# Design review: an antibody Fv against a DUF3168 protein

The target was a DUF3168 domain-containing protein from Cohaesibacter.

Target sequence: MALDTAKAQEALVIKLTDAAICDGRVYDFLPESSSSQKGAVGQVYPFCVLDDLRIEEDDVGRAQRDLLYQVVQVWTKAGGKAEAQQISDAIKALLHRLTLAVSDGQSLRIVWENTQVFNDADGRAYRGAMRFRIHHEEDC

Starting heavy and light chains, each numbered sequentially: VH: EVQLQQSGAELVKPGASVKLSCKASGYTFTDYVMHWVKQRPGRGLEWIGRITPIIDMPKYNEKFKSKATLTVDKPSSTAYMQLSSLTSEDSAVYYCARLLVSPRSKDFYWGQGTTLTVSS VL: QAVVTQESALTTSPGETVTLTCRSSTGGESVLPEANWVQEKPDHLFTGLIGGASYRFPGVPARFSGSLIGNKAALTITGAQTEDEAIYFCALIEGTVWVFGGGTKLTVL

In silico complex, binder last:
Amino acid sequence: MALDTAKAQEALVIKLTDAAICDGRVYDFLPESSSSQKGAVGQVYPFCVLDDLRIEEDDVGRAQRDLLYQVVQVWTKAGGKAEAQQISDAIKALLHRLTLAVSDGQSLRIVWENTQVFNDADGRAYRGAMRFRIHHEEDC
Amino acid sequence: EVQLQQSGAELVKPGASVKLSCKASGYTFTDYVMHWVKQRPGRGLEWIGRITPIIDMPKYNEKFKSKATLTVDKPSSTAYMQLSSLTSEDSAVYYCARLLVSPRSKDFYWGQGTTLTVSS
Amino acid sequence: QAVVTQESALTTSPGETVTLTCRSSTGGESVLPEANWVQEKPDHLFTGLIGGASYRFPGVPARFSGSLIGNKAALTITGAQTEDEAIYFCALIEGTVWVFGGGTKLTVL
């Protein structure tokens, strides 16, 4: 059975929000406060953004399996790289090797791949980018 | 069912320190942040701070940074608050709480409170 | 420093509609933080009522509703009952800091 990607991201958002990752500021879009396309003026830091899911279909047998790639971004300011790394470590601890329930008896097996921490282009913010590989599993 | 069981009442002298505890049960302790709140009669509620148990990371109300120290013990699912250099102004009821606002987290949970009396 | 201001006391009667308000004293005046409402009954019995300004927690009677009115958060009790006599706290979240109001004592005669 094919995975509903909206439900998969909702489950991820709930998991991170319940743990107060970035004080619950977890989004599936980059916040914008005006018609300008820049990061939100007045945006409260830190915050966490889930990038678009990438889906690969794994056609190997009796159960359909979807491979998903999820990038999770963490944005910090005053806390610097140290805060971005700490929040990334917390997200990893929550998600690595987790089997996360999704609606309708489906589940996600989540594996952390890497974390990179950058200065952002304007030099006043820091960003942790985390990459996860996700296998969709259906309960037998 | 979610329970936050706090330690018993304390009677202490000015200048001393005390460590209050909050044992969580009925849920995965590291999945949720723990808050601490002070209540004095006629003074309402004051937020002391919170701790993110998965990474043992506290954040404090500035008013309480030099007064309170928040820690956790993950194996026992217990949060702690140490209050130092006690004065009569520290006499209050102290609560641990899960103060989540997410609709999917269902509930708002408070501990029963610990009464601290600082008396010379 | 933010100060959250609530009415100190209000009196109503069974069946009446009463509205409690909550505002921040900071400049800017936008009620951007999501307001939370908590009820305290005797013996430190705390019940969460409203989160996210308007979300009613499960099990909370429908007569309780939350809203944002201008730069204030509001808790409305439509058809107050004698059991609603309690102290009501508003909490605003500013950044990573929670700020509680002084509480409103609601008397239902």

All structures, and all verdicts on whether a change helped, hurt or preserved binding, were computed rather than measured.

## 1. Heavy I54Y

Heavy I54Y, in CDR-H2, was predicted to impair binding severely. The isoleucine had rested against A93 on a target helix, whereas the tyrosine variant could not be placed reliably on the target. A long aromatic side chain may have been too bulky so close to the helix. The starting design remained the current lead.

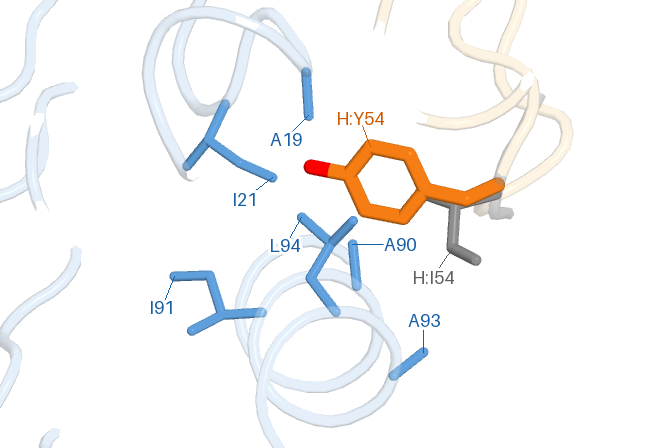
Heavy I54Y laid onto the earlier pose, with the old side chain gray, the new one orange, and target residues including A90, A93 and L94 blue. Only one of the repeated predictions is pictured each time, with dashes for its possible hydrogen bonds; the text follows the consensus of the predictions, so the two can differ.

## 2. Heavy D31Y

In CDR-H1, heavy D31Y was predicted to impair binding. The aspartate had formed a salt bridge with target K15 and a hydrogen bond between its backbone and that of target A19. The variant's pose was uncertain, but tyrosine cannot supply the negative charge, so loss of the salt bridge was a plausible cause. The change was dropped.

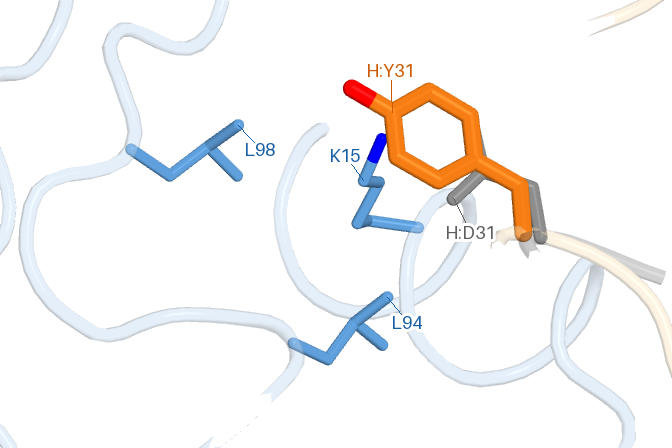
Heavy D31Y with target K15, L94 and L98.

## 3. Heavy R104G

The prediction for heavy R104G, in CDR-H3, was greatly impaired binding. The arginine had lain against target I14, and no dependable binding mode emerged without it. Glycine would remove that packing surface and could also make the loop more flexible. Arginine was retained.

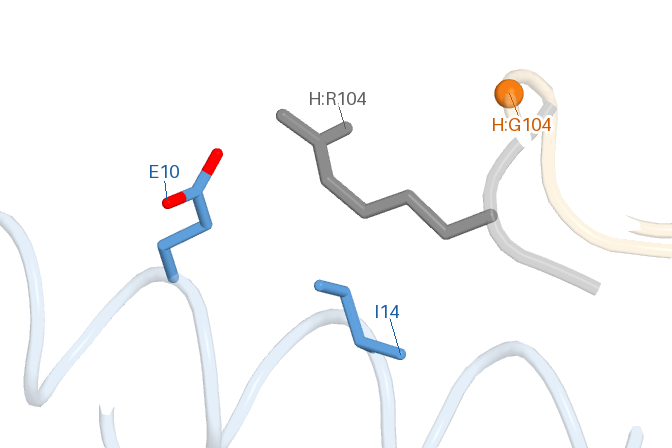
Heavy R104G laid onto the earlier pose, beside target E10 and I14.

## 4. Heavy L100I

Heavy L100I, also in CDR-H3, was predicted to leave binding about the same. Leucine had only grazed target D18, and isoleucine made no consistent target contact. Exchanging similar hydrophobic side chains apparently mattered little at so marginal a contact, and the current lead kept its leucine.

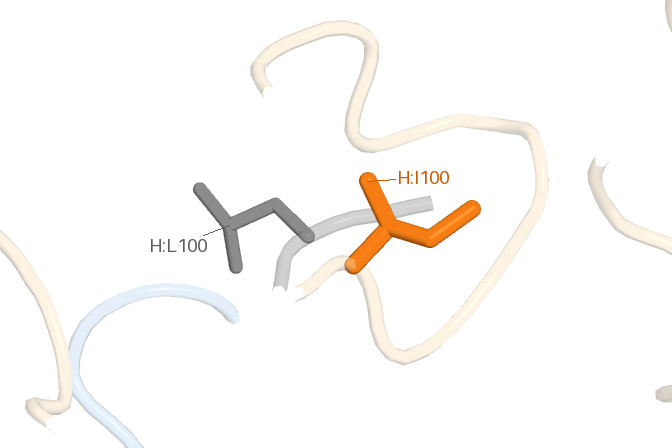
Heavy L100I with the old binder laid onto the new pose and no target residue close enough to draw.

## 5. Heavy I55L

The CDR-H2 change heavy I55L was predicted to improve binding substantially. Isoleucine had contacted target A90, while leucine spread across Q86, I87 and A90 on the same helix. Nearby, heavy T52 gained packing against target A20, and heavy I54 lost its contact with target A93.

Leucine has the same volume as isoleucine but branches farther from the backbone, which probably let it follow the helix surface more closely. This variant became the current lead.

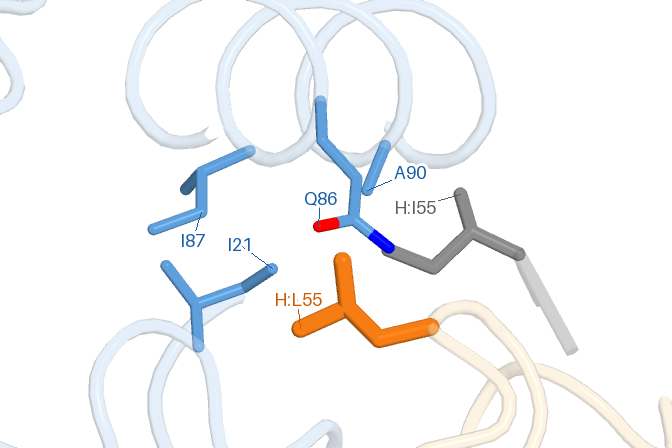
Heavy I55L with target I21, Q86, I87 and A90.

## 6. Heavy Y32N

Predicted binding was impaired by heavy Y32N in CDR-H1. Tyrosine had packed against target D18, but asparagine merely brushed D18 and A19. The small amide probably could not replace the broad surface of the ring, even beside a polar target residue. Tyrosine stayed.

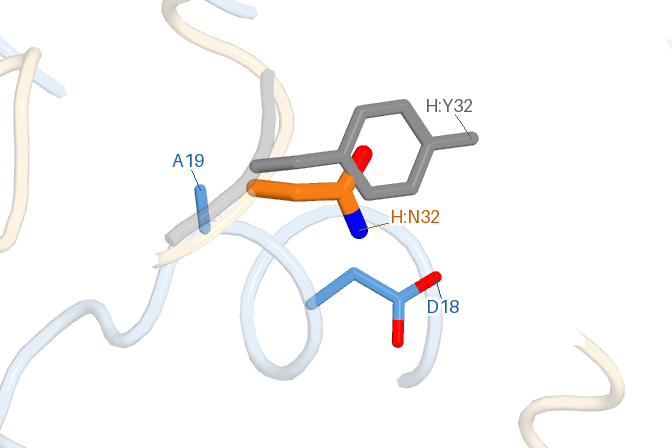
Heavy Y32N with target D18 and A19.

## 7. Heavy I54L

Heavy I54L was predicted to impair binding sharply. In the current lead, this CDR-H2 isoleucine sat against target A90 and L94, and the leucine variant gave no trustworthy pose. Since tyrosine had also fared badly, the site seemed to need the particular shape of isoleucine as well as its hydrophobicity. The swap that had helped at heavy position 55 was rejected here.

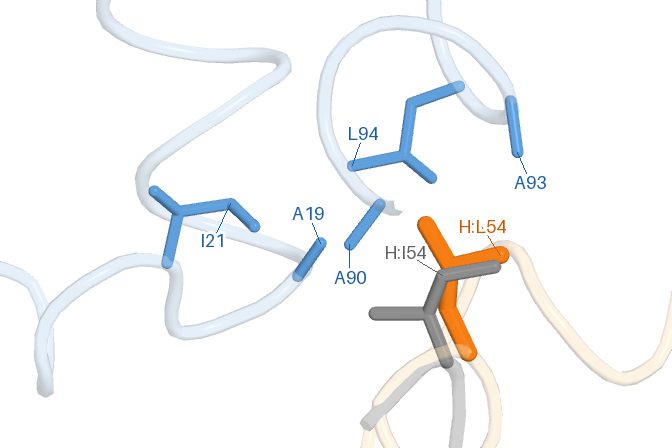
Heavy I54L laid onto the earlier pose, near target A19, I21, A90, A93 and L94.

## 8. Heavy L55W

With heavy L55W, the prediction was a large impairment of binding. Leucine had covered target Q86, I87 and A90, but the tryptophan variant's placement was unresolved. Its rigid double ring was probably too large for the space between CDR-H2 and the helix. The current lead was unchanged.

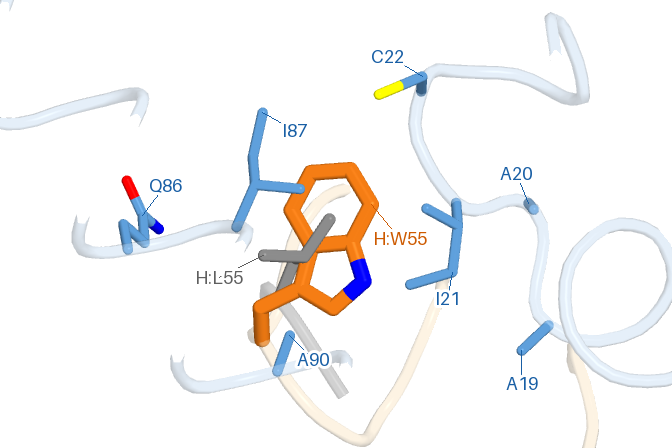
Heavy L55W among target residues including I21, Q86, I87 and A90.

## 9. Heavy T52S

Heavy T52S, in CDR-H2, was predicted to improve binding. Threonine's packing against target A20 gave way to a hydrogen bond from serine to the backbone of target A19. Heavy V33 also gained a backbone-to-backbone hydrogen bond with target D18, although heavy L55 lost contact with target Q86 and I87.

Removing a methyl group while keeping the hydroxyl may have let both binder loops settle against the end of the target helix, with the new hydrogen bonds outweighing the lost packing. The current lead now carried heavy T52S+I55L.

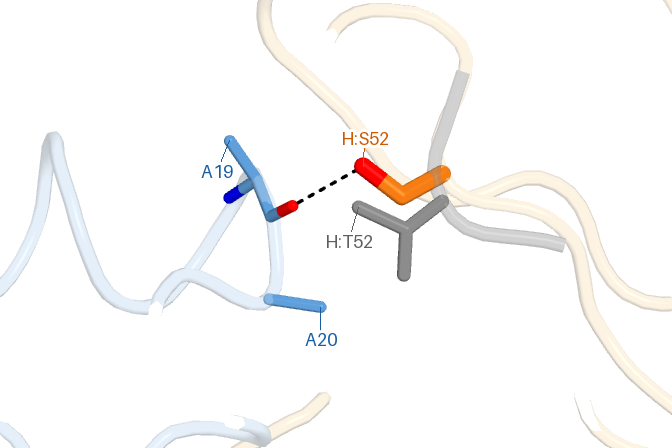
Heavy T52S with target A19 and A20.

## 10. Heavy L55W

Repeated with heavy S52 in place, heavy L55W was predicted to impair binding severely. Leucine's packing had by then narrowed to target A90, yet tryptophan again yielded no reliable complex. The smaller neighbor had apparently not made room for the ring, and leucine was kept.

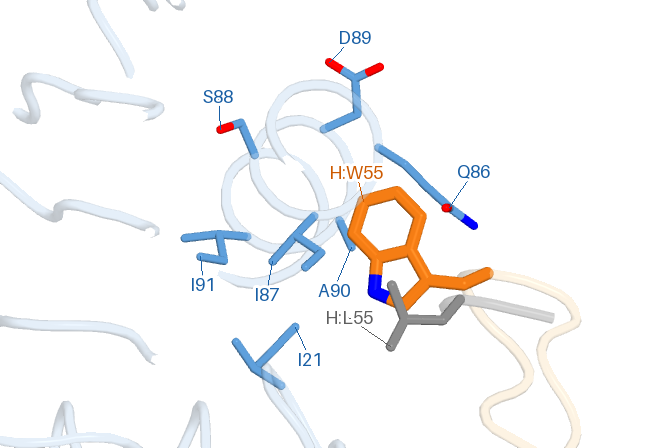
Heavy L55W laid onto the earlier pose, near target residues including I21, Q86, I87 and A90.

## 11. Heavy V33N

A steep loss of binding was predicted for heavy V33N in CDR-H1. Valine had nestled against target A19 and A20 while its backbone bonded to that of target D18. The variant could not be positioned with confidence. Asparagine is close to valine in size, so the likelier cost was burying a polar amide against alanines. The change was discarded.

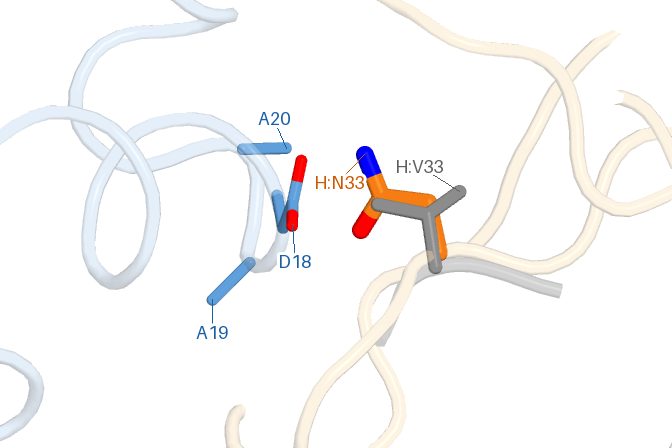
Heavy V33N with target D18, A19 and A20.

## 12. Heavy V33F

Heavy V33F was predicted to impair binding greatly as well. No credible pose replaced the one in which valine met target D18, A19 and A20. Phenylalanine is nonpolar, but its ring may have held the two backbones too far apart to hydrogen-bond. The current lead stood.

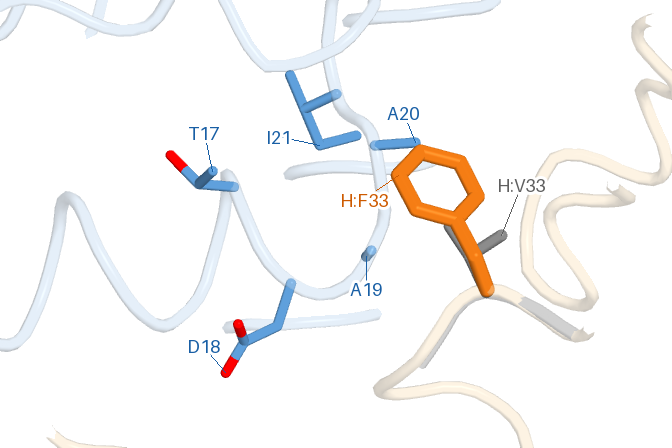
Heavy V33F laid onto the earlier pose, alongside target T17 through I21.

## 13. Heavy S52W

Binding was predicted to be badly impaired by heavy S52W. Serine had hydrogen-bonded to the backbone of target A19, and the tryptophan variant had no well-defined placement. The change removed the hydroxyl and probably crowded the spot where CDR-H2 approached the target backbone. Serine was retained.

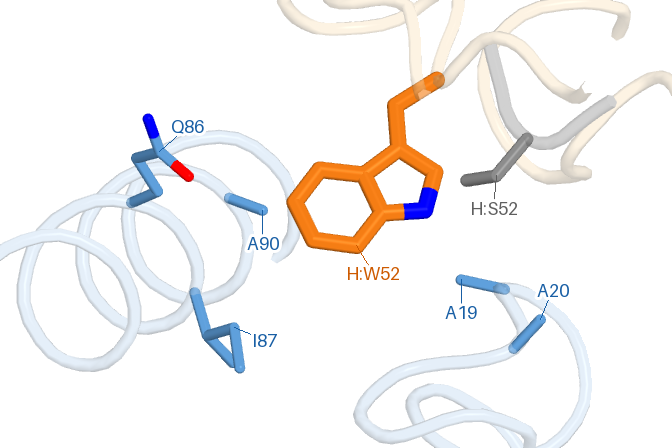
Heavy S52W with target A19, A20, Q86, I87 and A90.

## 14. Heavy V33A

Heavy V33A was predicted to improve binding. Alanine gave up valine's packing against target A19 and A20 but preserved the backbone hydrogen bond with target D18. Meanwhile, heavy L55 regained target Q86 and I87, and heavy K59 gained packing against target D23.

Taken with the asparagine and phenylalanine results, this suggested that a small nonpolar residue here let the rest of the interface seat better. The variant became the current lead.

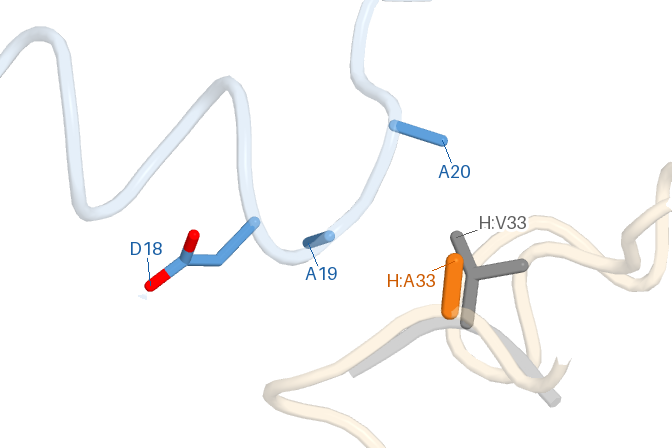
Heavy V33A with target D18, A19 and A20.

## The resulting design

The best design overall carried heavy V33A+T52S+I55L. It was predicted to bind far better than the starting design, and its interface was modelled with confidence.

Final sequences: VH: EVQLQQSGAELVKPGASVKLSCKASGYTFTDYAMHWVKQRPGRGLEWIGRISPILDMPKYNEKFKSKATLTVDKPSSTAYMQLSSLTSEDSAVYYCARLLVSPRSKDFYWGQGTTLTVSS VL: QAVVTQESALTTSPGETVTLTCRSSTGGESVLPEANWVQEKPDHLFTGLIGGASYRFPGVPARFSGSLIGNKAALTITGAQTEDEAIYFCALIEGTVWVFGGGTKLTVL

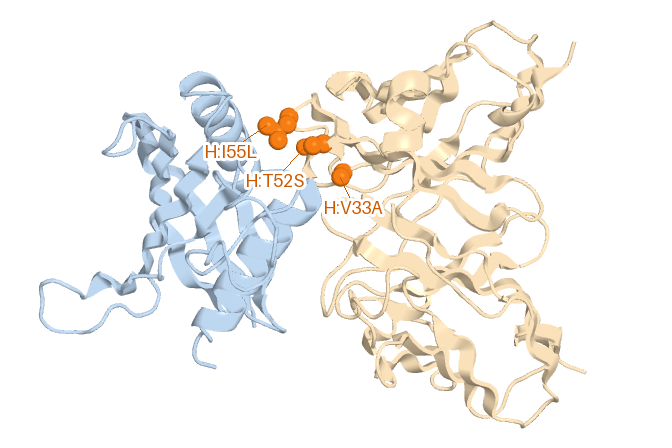
The whole final complex, with the target pale blue, the binder pale orange and the side chains of heavy V33A+T52S+I55L as orange spheres.

## What the predictions favored

Against the target helix spanning Q86 to L94, the predictions favored aliphatic side chains of specific shape. Heavy I54 met target A90 and L94, while heavy L55 covered target Q86, I87 and A90 along with the loop residue I21.

Around target D18 and A19, they favored small residues that allowed hydrogen bonds to the target backbone: alanine at heavy 33 and serine at heavy 52. Beside these, the aromatic heavy Y32 lay against target D18, and the acidic heavy D31 paired with target K15 while bonding to the backbone of A19. Target D23 formed salt bridges with heavy R50 and K59 and a hydrogen bond with light T96, though no variant tested those positions.

On these predictions, the changes to avoid were large aromatics at heavy 33, 52, 54 and 55, leucine at heavy 54, asparagine at heavy 32 or 33, and tyrosine at heavy 31. Glycine at heavy 104 was also strongly disfavored in the starting design, although R104 was not among the final contacts. Overall, the target's modelled preference was for compact, closely fitting side chains, and every gain came from reshaping or trimming one.